Designing an antibody against ribosomal protein uL24

The target is large ribosomal subunit protein uL24 from Candidatus Niyogibacteria: MAHIIKKNDSVKILSGKNRGSVGKVLRILSKEGKVVVEGVNIIKKHRRPRRQGEKGQVVQMPSPVHFSNVMLVCPSCSKPNRVKIILDPKGRKSRVCRRCLAGIS

The starting antibody Fv, numbered sequentially along each of its heavy and light chains: VH: QVQLVQSGAEVKKTGSSVKVSCKASGYTFNKHAIHWVRQAPGQALEWMGHFIIAYGSPKYNDKFKGRVTLTVDRSMSTAYMELSSLRSEDTAMYYCKTNVNSLEYWGQGTMVTVSS VL: DIVMTQSPDSLAVSLGERATINCKSSQSLYDSDIESDLLTWYQQKPGQPPKLLIYWASKRKSGVPDRFSGSGSGTDFTLTISSLQAEDVAVYYCQNDDPNSITFGQGTKVEIK

Structure prediction before any mutation:
Amino acid sequence: MAHIIKKNDSVKILSGKNRGSVGKVLRILSKEGKVVVEGVNIIKKHRRPRRQGEKGQVVQMPSPVHFSNVMLVCPSCSKPNRVKIILDPKGRKSRVCRRCLAGIS
Amino acid sequence: QVQLVQSGAEVKKTGSSVKVSCKASGYTFNKHAIHWVRQAPGQALEWMGHFIIAYGSPKYNDKFKGRVTLTVDRSMSTAYMELSSLRSEDTAMYYCKTNVNSLEYWGQGTMVTVSS
Amino acid sequence: DIVMTQSPDSLAVSLGERATINCKSSQSLYDSDIESDLLTWYQQKPGQPPKLLIYWASKRKSGVPDRFSGSGSGTDFTLTISSLQAEDVAVYYCQNDDPNSITFGQGTKVEIK
């Protein structure tokens, strides 16, 4: 499941303070087994000044969430699901929604 | 918009086969599955199977497995249901249906009448 | 396969009165990922394909009149027409909405008394 999440997928958060929230995957952190999801797990981060004399900035940024805590939301039916990996006719791996059976690119 | 248009009514003898077509328009045919459902006169709806077009594979209701063949023609955006070894109890209205963007669409139905 | 059993088989109701249709599944229809019961209600008039009324047991499809409501959970479900209108004369079906093993109830015919 987690290995098939891609950048720009919509995902539902499965646990923690953001449980039930849906957001877009902004970044995949494969070596950590995590994803960054828009609007989820927001933290305040101080950005260092770019040159001497400038003040630093406080920005709000989503912090990573583990793959096990997200579930793909099908773009065709808007239902969360544990998609199926299949081989298309050319032998490439494809994702198929278990609810509406649409292909997910 | 999204439309499923089925082939016309058929009158068949027992022991023969019928092939019903379902032409899709108004959406990306290859991205969505087609389901086939039938209804004998005065009887309940009965699911026959589906074809996952993205995967290229059918799945059948076990009741019909062996007599039903589901295929598609991607270039014509058309799905087909073939039912072989027809019996009088196969007399029914046959429907195709799909789901696109959380909405459900049905074909108009194809009446198949089986007589001896 | 999940067997869907409706009751009654037919129902005669006076105009403006409440019609109640029950549906029981042989197994729970609850889906933990969706957090909803995967049960659909259809209305079907003669010569027409089924028309979706209610999905996920209780959610009314856009454009369906407020007099139609769905309730229940797990294995026991109800379709209610709060004030029957003449155009509501039809056969009603419940459906297990598993796309790999779709099953329907036997139908309930609703008529004007």

Every structure and outcome here comes from prediction; none has been measured.

1. What happens with heavy Ala54Val + light Trp56Tyr? The modelled interface improves, and this becomes the working design. In CDR-H2, alanine only grazed target Pro89 and Gly103, whereas the larger valine settles against Gly103. In CDR-L2, tyrosine keeps tryptophan's contact with target Lys79. Nearby, the salt bridge to target Arg99 passes from light Asp31 to light Asp97, which also gains a hydrogen bond involving the backbone. Closer packing may help, but neither substitution can be credited alone.

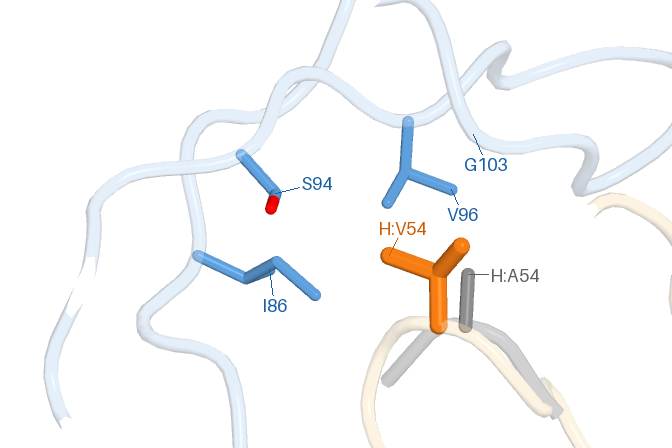
Heavy Ala54Val near target Ile86, Ser94, Val96 and Gly103, with the old side chain gray, the new one orange and target residues blue. Throughout, dashed lines are the polar contacts of just the one model drawn; some don't hold up in repeat predictions, and the text doesn't count them.

2. How does light Asp33Trp fare in CDR-L1? It is predicted to bind worse and is dropped. Aspartate lay against target Met71 and formed a salt bridge with target Arg82. Tryptophan touches both but has no charge to offer the arginine. Losing that pairing probably costs more than is recovered from the ring or from a new hydrogen bond between light Tyr56 and target Arg99.

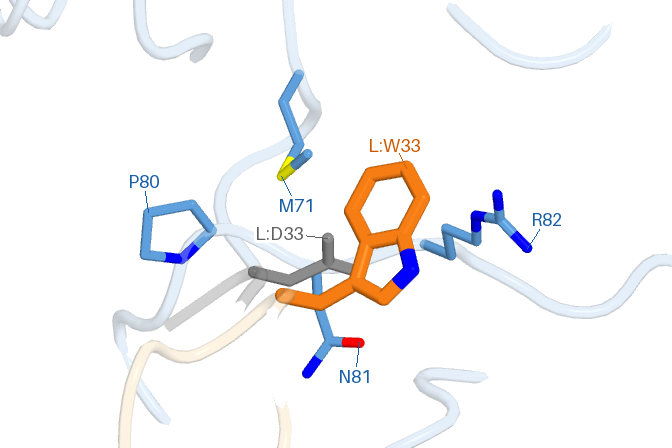
Light Asp33Trp beside target Met71, Pro80, Asn81 and Arg82.

3. What does heavy Ile52Val + heavy Ser102Asp do? The pair is predicted to be neutral, so the working design stays. Valine in CDR-H2 still reaches target Leu101. In CDR-H3, aspartate gives up serine's packing and hydrogen bond with target Cys77 but keeps the backbone hydrogen bond to target Ser76. Light Asp33 also draws closer to target Arg82. The Cys77 contacts may be dispensable, though opposing effects could be cancelling.

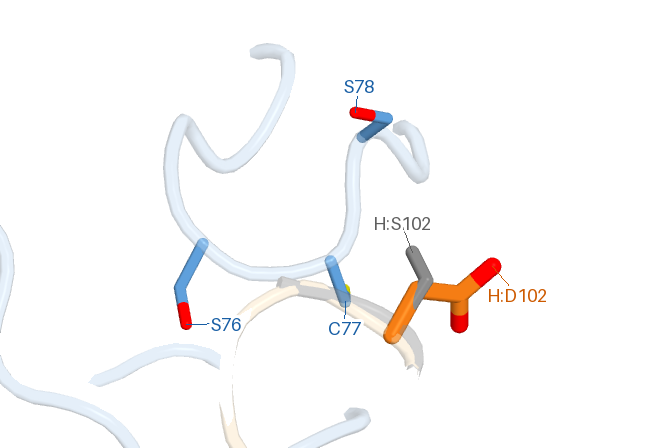
Heavy Ser102Asp beside target Ser76, Cys77 and Ser78.

4. Where does heavy Tyr55Val lead? It comes out ahead in the prediction and is carried forward. Both residues rest against target Ile86, but with valine in place, heavy Ile52 also reaches target Val96. A compact, branched side chain seems to let CDR-H2 sit more snugly on these hydrophobic strand residues than the long aromatic one did.

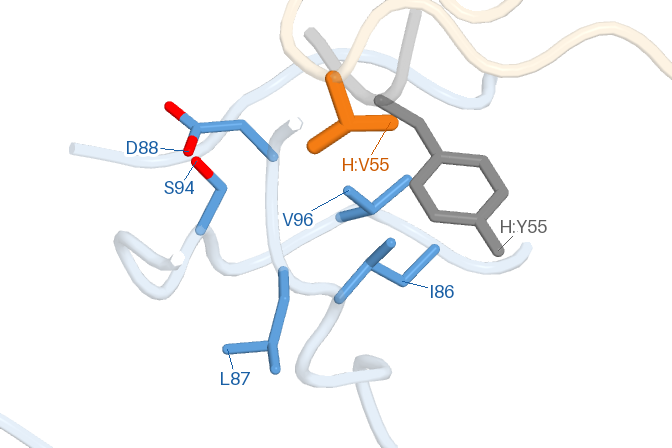
Heavy Tyr55Val near target Ile86, Leu87, Asp88, Ser94 and Val96.

5. What follows from heavy Val54Thr + light Glu35Tyr? The modelled interface deteriorates, and both are discarded. Threonine keeps valine's contact with target Gly103 and adds a hydrogen bond to its backbone. In CDR-L1, glutamate's salt bridge with target Lys12 disappears, leaving a tyrosine that only brushes Lys12 and Arg19. Target Arg99 also loses its contact with light Leu38 and its hydrogen bond with light Asp97. The missing charge is a plausible cause, though threonine may share the blame.

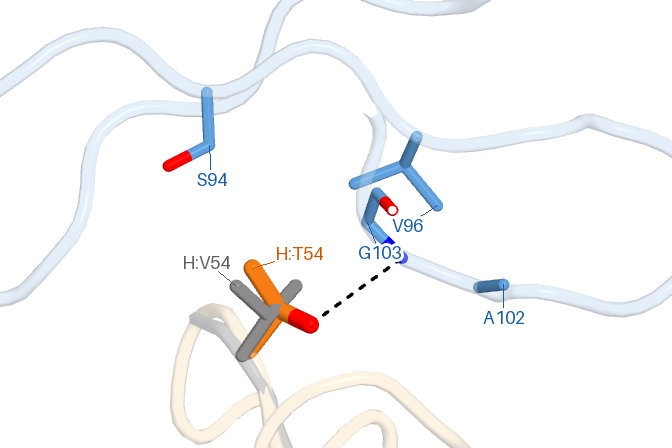
Heavy Val54Thr near target Ser94, Val96, Ala102 and Gly103.

6. How about heavy Val55Ala + light Pro99Trp? This pair comes out behind in the prediction and is not kept. Alanine still meets target Ile86, though with less hydrophobic surface. In CDR-L3, proline nestled against target Arg99 and Leu101; tryptophan keeps Leu101 but trades Arg99 for target Lys84. Either the smaller side chain on the heavy chain or the bulkier one on the light chain could be responsible.

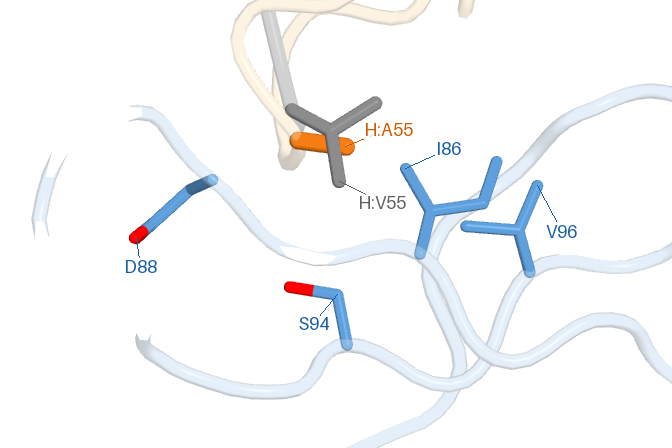
Heavy Val55Ala near target Ile86, Asp88, Ser94 and Val96.

7. What is the effect of light Pro99Arg? It is predicted to be strongly deleterious and is set aside. Arginine retains proline's contacts with target Arg99 and Leu101 and even hydrogen-bonds to the Arg99 backbone, while light Leu38 loses touch with that residue. The contacts alone hardly explain so large a drop. A positive charge is probably unwelcome on this basic surface, and losing proline's compact, rigid ring could have mattered both here and with tryptophan.

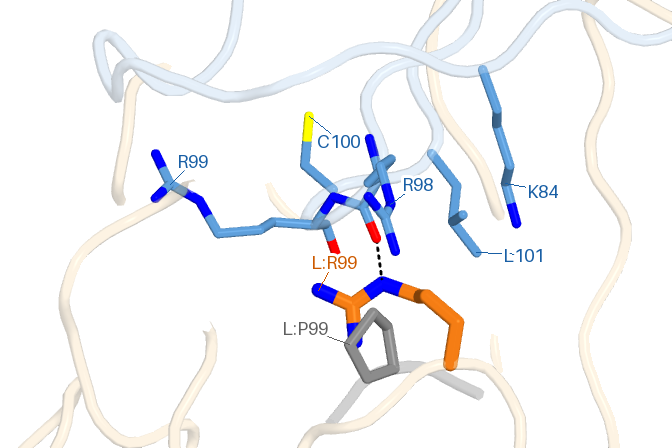
Light Pro99Arg near target Lys84, Arg98, Arg99, Cys100 and Leu101.

8. What comes of heavy Ser102Tyr + light Ile34Leu? The design is predicted to bind worse, so neither is retained. Tyrosine replaces serine's hydrogen bond to the backbone of target Cys77 with a spread of contact across Cys77, Ser78 and Lys79. Leucine in CDR-L1 keeps isoleucine's contact with target Arg99 and adds Lys79. Since aspartate lost the same hydrogen bond in round 3 without an overall penalty, tyrosine's bulk is a likelier problem, though leucine cannot be excluded.

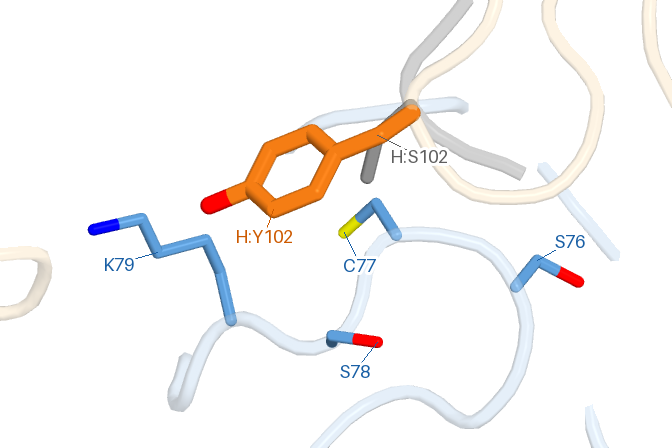
Heavy Ser102Tyr beside target Ser76, Cys77, Ser78 and Lys79.

9. What about heavy Gly56Leu + heavy Asn99Glu? Together they are predicted to be beneficial, giving a new working design. Neither original residue had a lasting contact with the target. Leucine now extends CDR-H2 onto target Pro89, and neighbouring heavy Val54 gains contact with target Ser94. Glutamate in CDR-H3 only skims target Cys77 and Cys100. The added hydrophobic contact is the more visible explanation, but a negative charge may also suit this basic target.

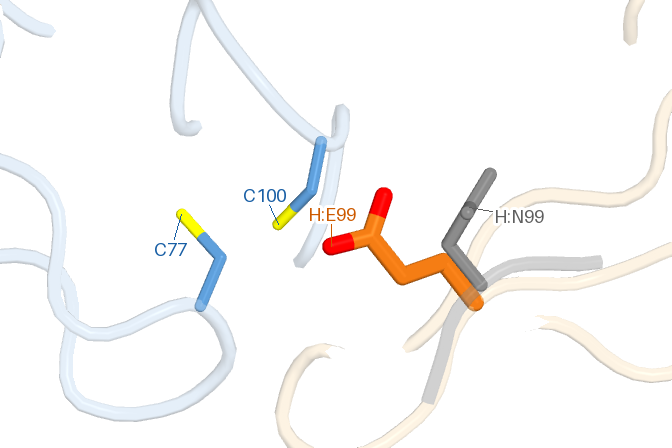
Heavy Asn99Glu near target Cys77 and Cys100.

10. How does the design respond to light Ile34Leu + light Asp97Asn? The prediction comes out about level, and the pair is left out. Leucine matches isoleucine's contacts with target Lys79, Pro80 and Arg99, which casts further suspicion on the tyrosine of round 8. Asparagine in CDR-L3 loses aspartate's salt bridge and hydrogen bond with target Arg99, and light Asp33 slips off target Asn81. The contacts do not explain why these losses cost so little.

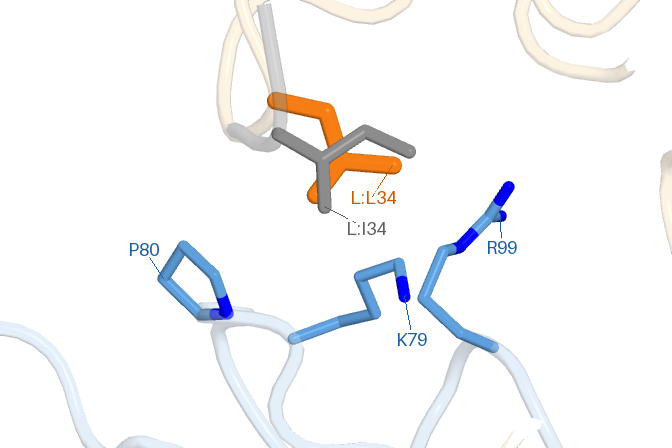
Light Ile34Leu beside target Lys79, Pro80 and Arg99.

11. What does heavy Leu56Val bring? Predicted binding is essentially unchanged, and leucine stays. The shorter valine also leans on target Pro89, suggesting that this spot accepts aliphatic side chains without demanding an exact shape.

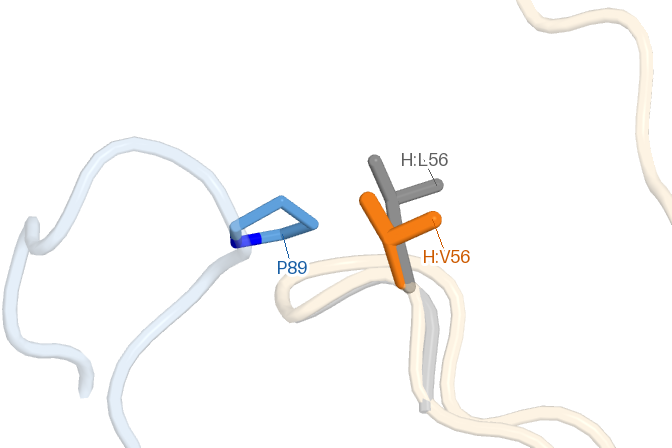
Heavy Leu56Val beside target Pro89.

12. Where does heavy Lys31Ile + heavy Leu56Ile leave the design? The modelled interface holds steady, and neither substitution is adopted. Position 31 in CDR-H1 hydrogen-bonds to target Gly103 from backbone to backbone, which isoleucine can do as well as lysine. Isoleucine at 56 preserves the contact with target Pro89. Heavy Val54 leaves target Ser94, and light Lys59 approaches the like-charged target Lys79, with no evident net cost.

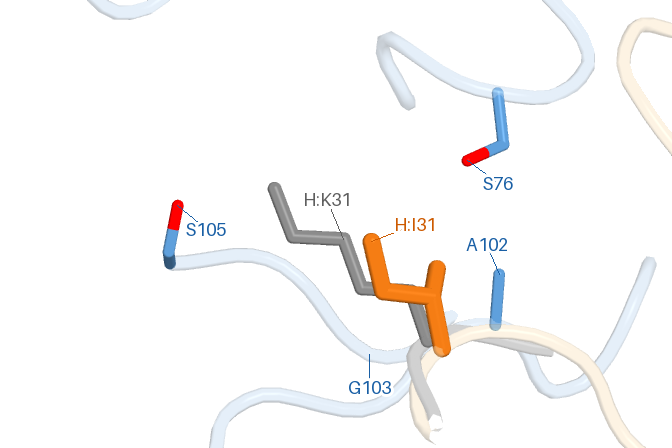
Heavy Lys31Ile near target Ser76, Ala102, Gly103 and Ser105.

13. What happens with heavy Asn101Tyr in CDR-H3? It is predicted to be neutral, so asparagine remains. The backbone hydrogen bond with target Ser76 survives, and the ring adds contact with that serine, while heavy Val54 loses target Ser94. The main chain appears to do the important work at this position.

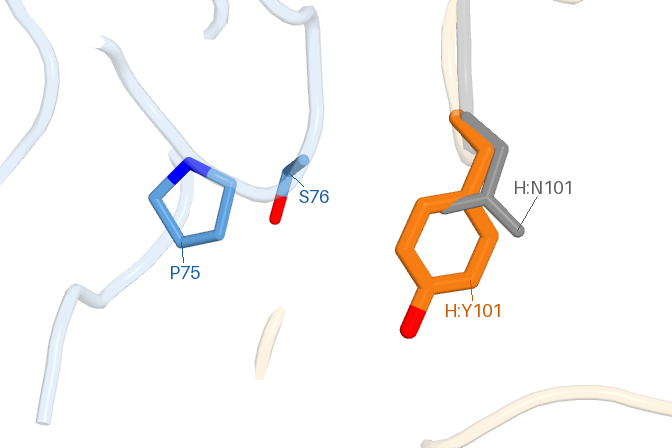
Heavy Asn101Tyr beside target Pro75 and Ser76.

14. How does heavy Ile52Ala + heavy Leu56Met turn out? It falls far behind in the prediction and is rejected. Isoleucine spanned target Val96 and Leu101, whereas alanine scarcely reaches Leu101. Methionine still touches target Pro89. Heavy Val54 loses target Ser94, and light Asp33 loses its contact with target Asn81 and its hydrogen bond to the Arg82 backbone. Given the tolerance already seen at 56, a hydrophobic gap at 52 is the likely cause, although alanine was not tried alone.

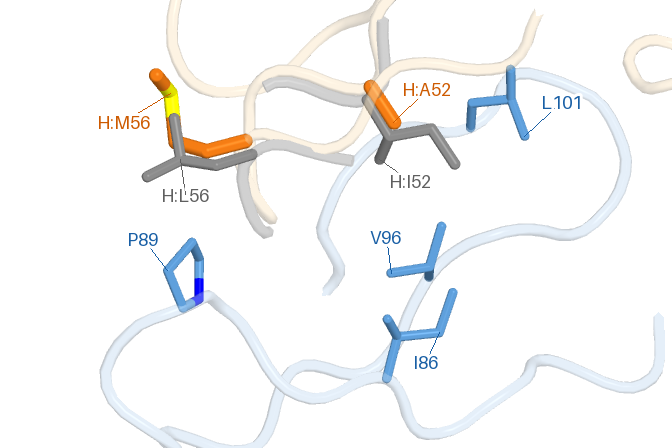
Heavy Ile52Ala + heavy Leu56Met near target Ile86, Pro89, Val96 and Leu101.

15. What does light Leu38Met do in CDR-L1? The design is predicted to bind about as well as before, and leucine is kept. Methionine, similarly hydrophobic, takes over the contact with target Arg99. Light Asp33 again loses target Asn81 and the Arg82 backbone bond, and light Asp97 loses its hydrogen bond with Arg99, so these interactions seem individually less than essential.

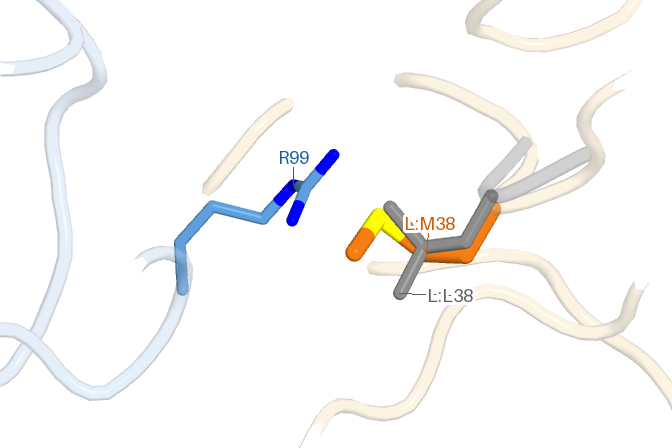
Light Leu38Met beside target Arg99.

The best design overall is that of round 9, carrying heavy Ala54Val + Tyr55Val + Gly56Leu + Asn99Glu and light Trp56Tyr. It is predicted to bind far better than the start, with a confidently modelled interface.

Its sequence is: VH: QVQLVQSGAEVKKTGSSVKVSCKASGYTFNKHAIHWVRQAPGQALEWMGHFIIVVLSPKYNDKFKGRVTLTVDRSMSTAYMELSSLRSEDTAMYYCKTEVNSLEYWGQGTMVTVSS VL: DIVMTQSPDSLAVSLGERATINCKSSQSLYDSDIESDLLTWYQQKPGQPPKLLIYYASKRKSGVPDRFSGSGSGTDFTLTISSLQAEDVAVYYCQNDDPNSITFGQGTKVEIK

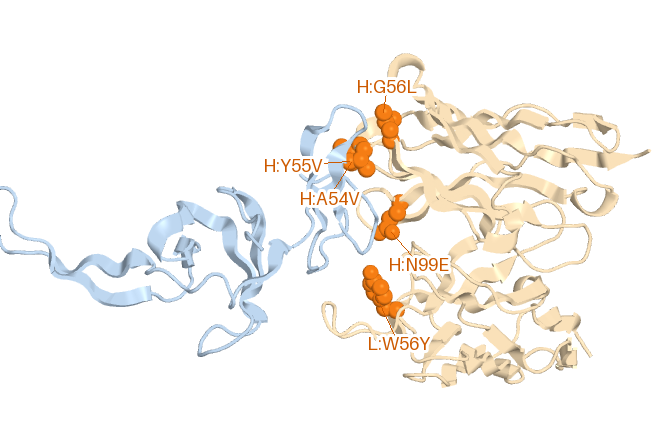
The final complex, with the target pale blue, the binder pale orange and side chains that differ from the start as orange spheres.

What does this target want from a binder? The predictions favor aliphatic side chains on its hydrophobic patch. Heavy Ala33, His50 and Ile52 and light Pro99 gather around target Leu101, and heavy 52 seems to need at least a valine. Valines at heavy 54 and 55 cover target Ser94, Gly103, Ile86 and Val96, while leucine, valine or isoleucine at heavy 56 serves for target Pro89.

On the basic surface, the predictions favor acidic residues at light 33 and probably light 35, facing target Arg82 and Lys12. Light Ile34, Leu38, Asp97 and Pro99 surround target Arg99, and all but the proline have tolerated conservative replacement. Heavy 31, 101 and 102 provide backbone hydrogen bonds to target Gly103 and Ser76, leaving some freedom in their side chains.

The models argue against trading the CDR-L1 salt bridges for aromatic rings and against replacing light Pro99, above all with arginine. On evidence from paired substitutions only, they also discourage alanine at heavy 52 or 55 and a bulky ring at heavy 102.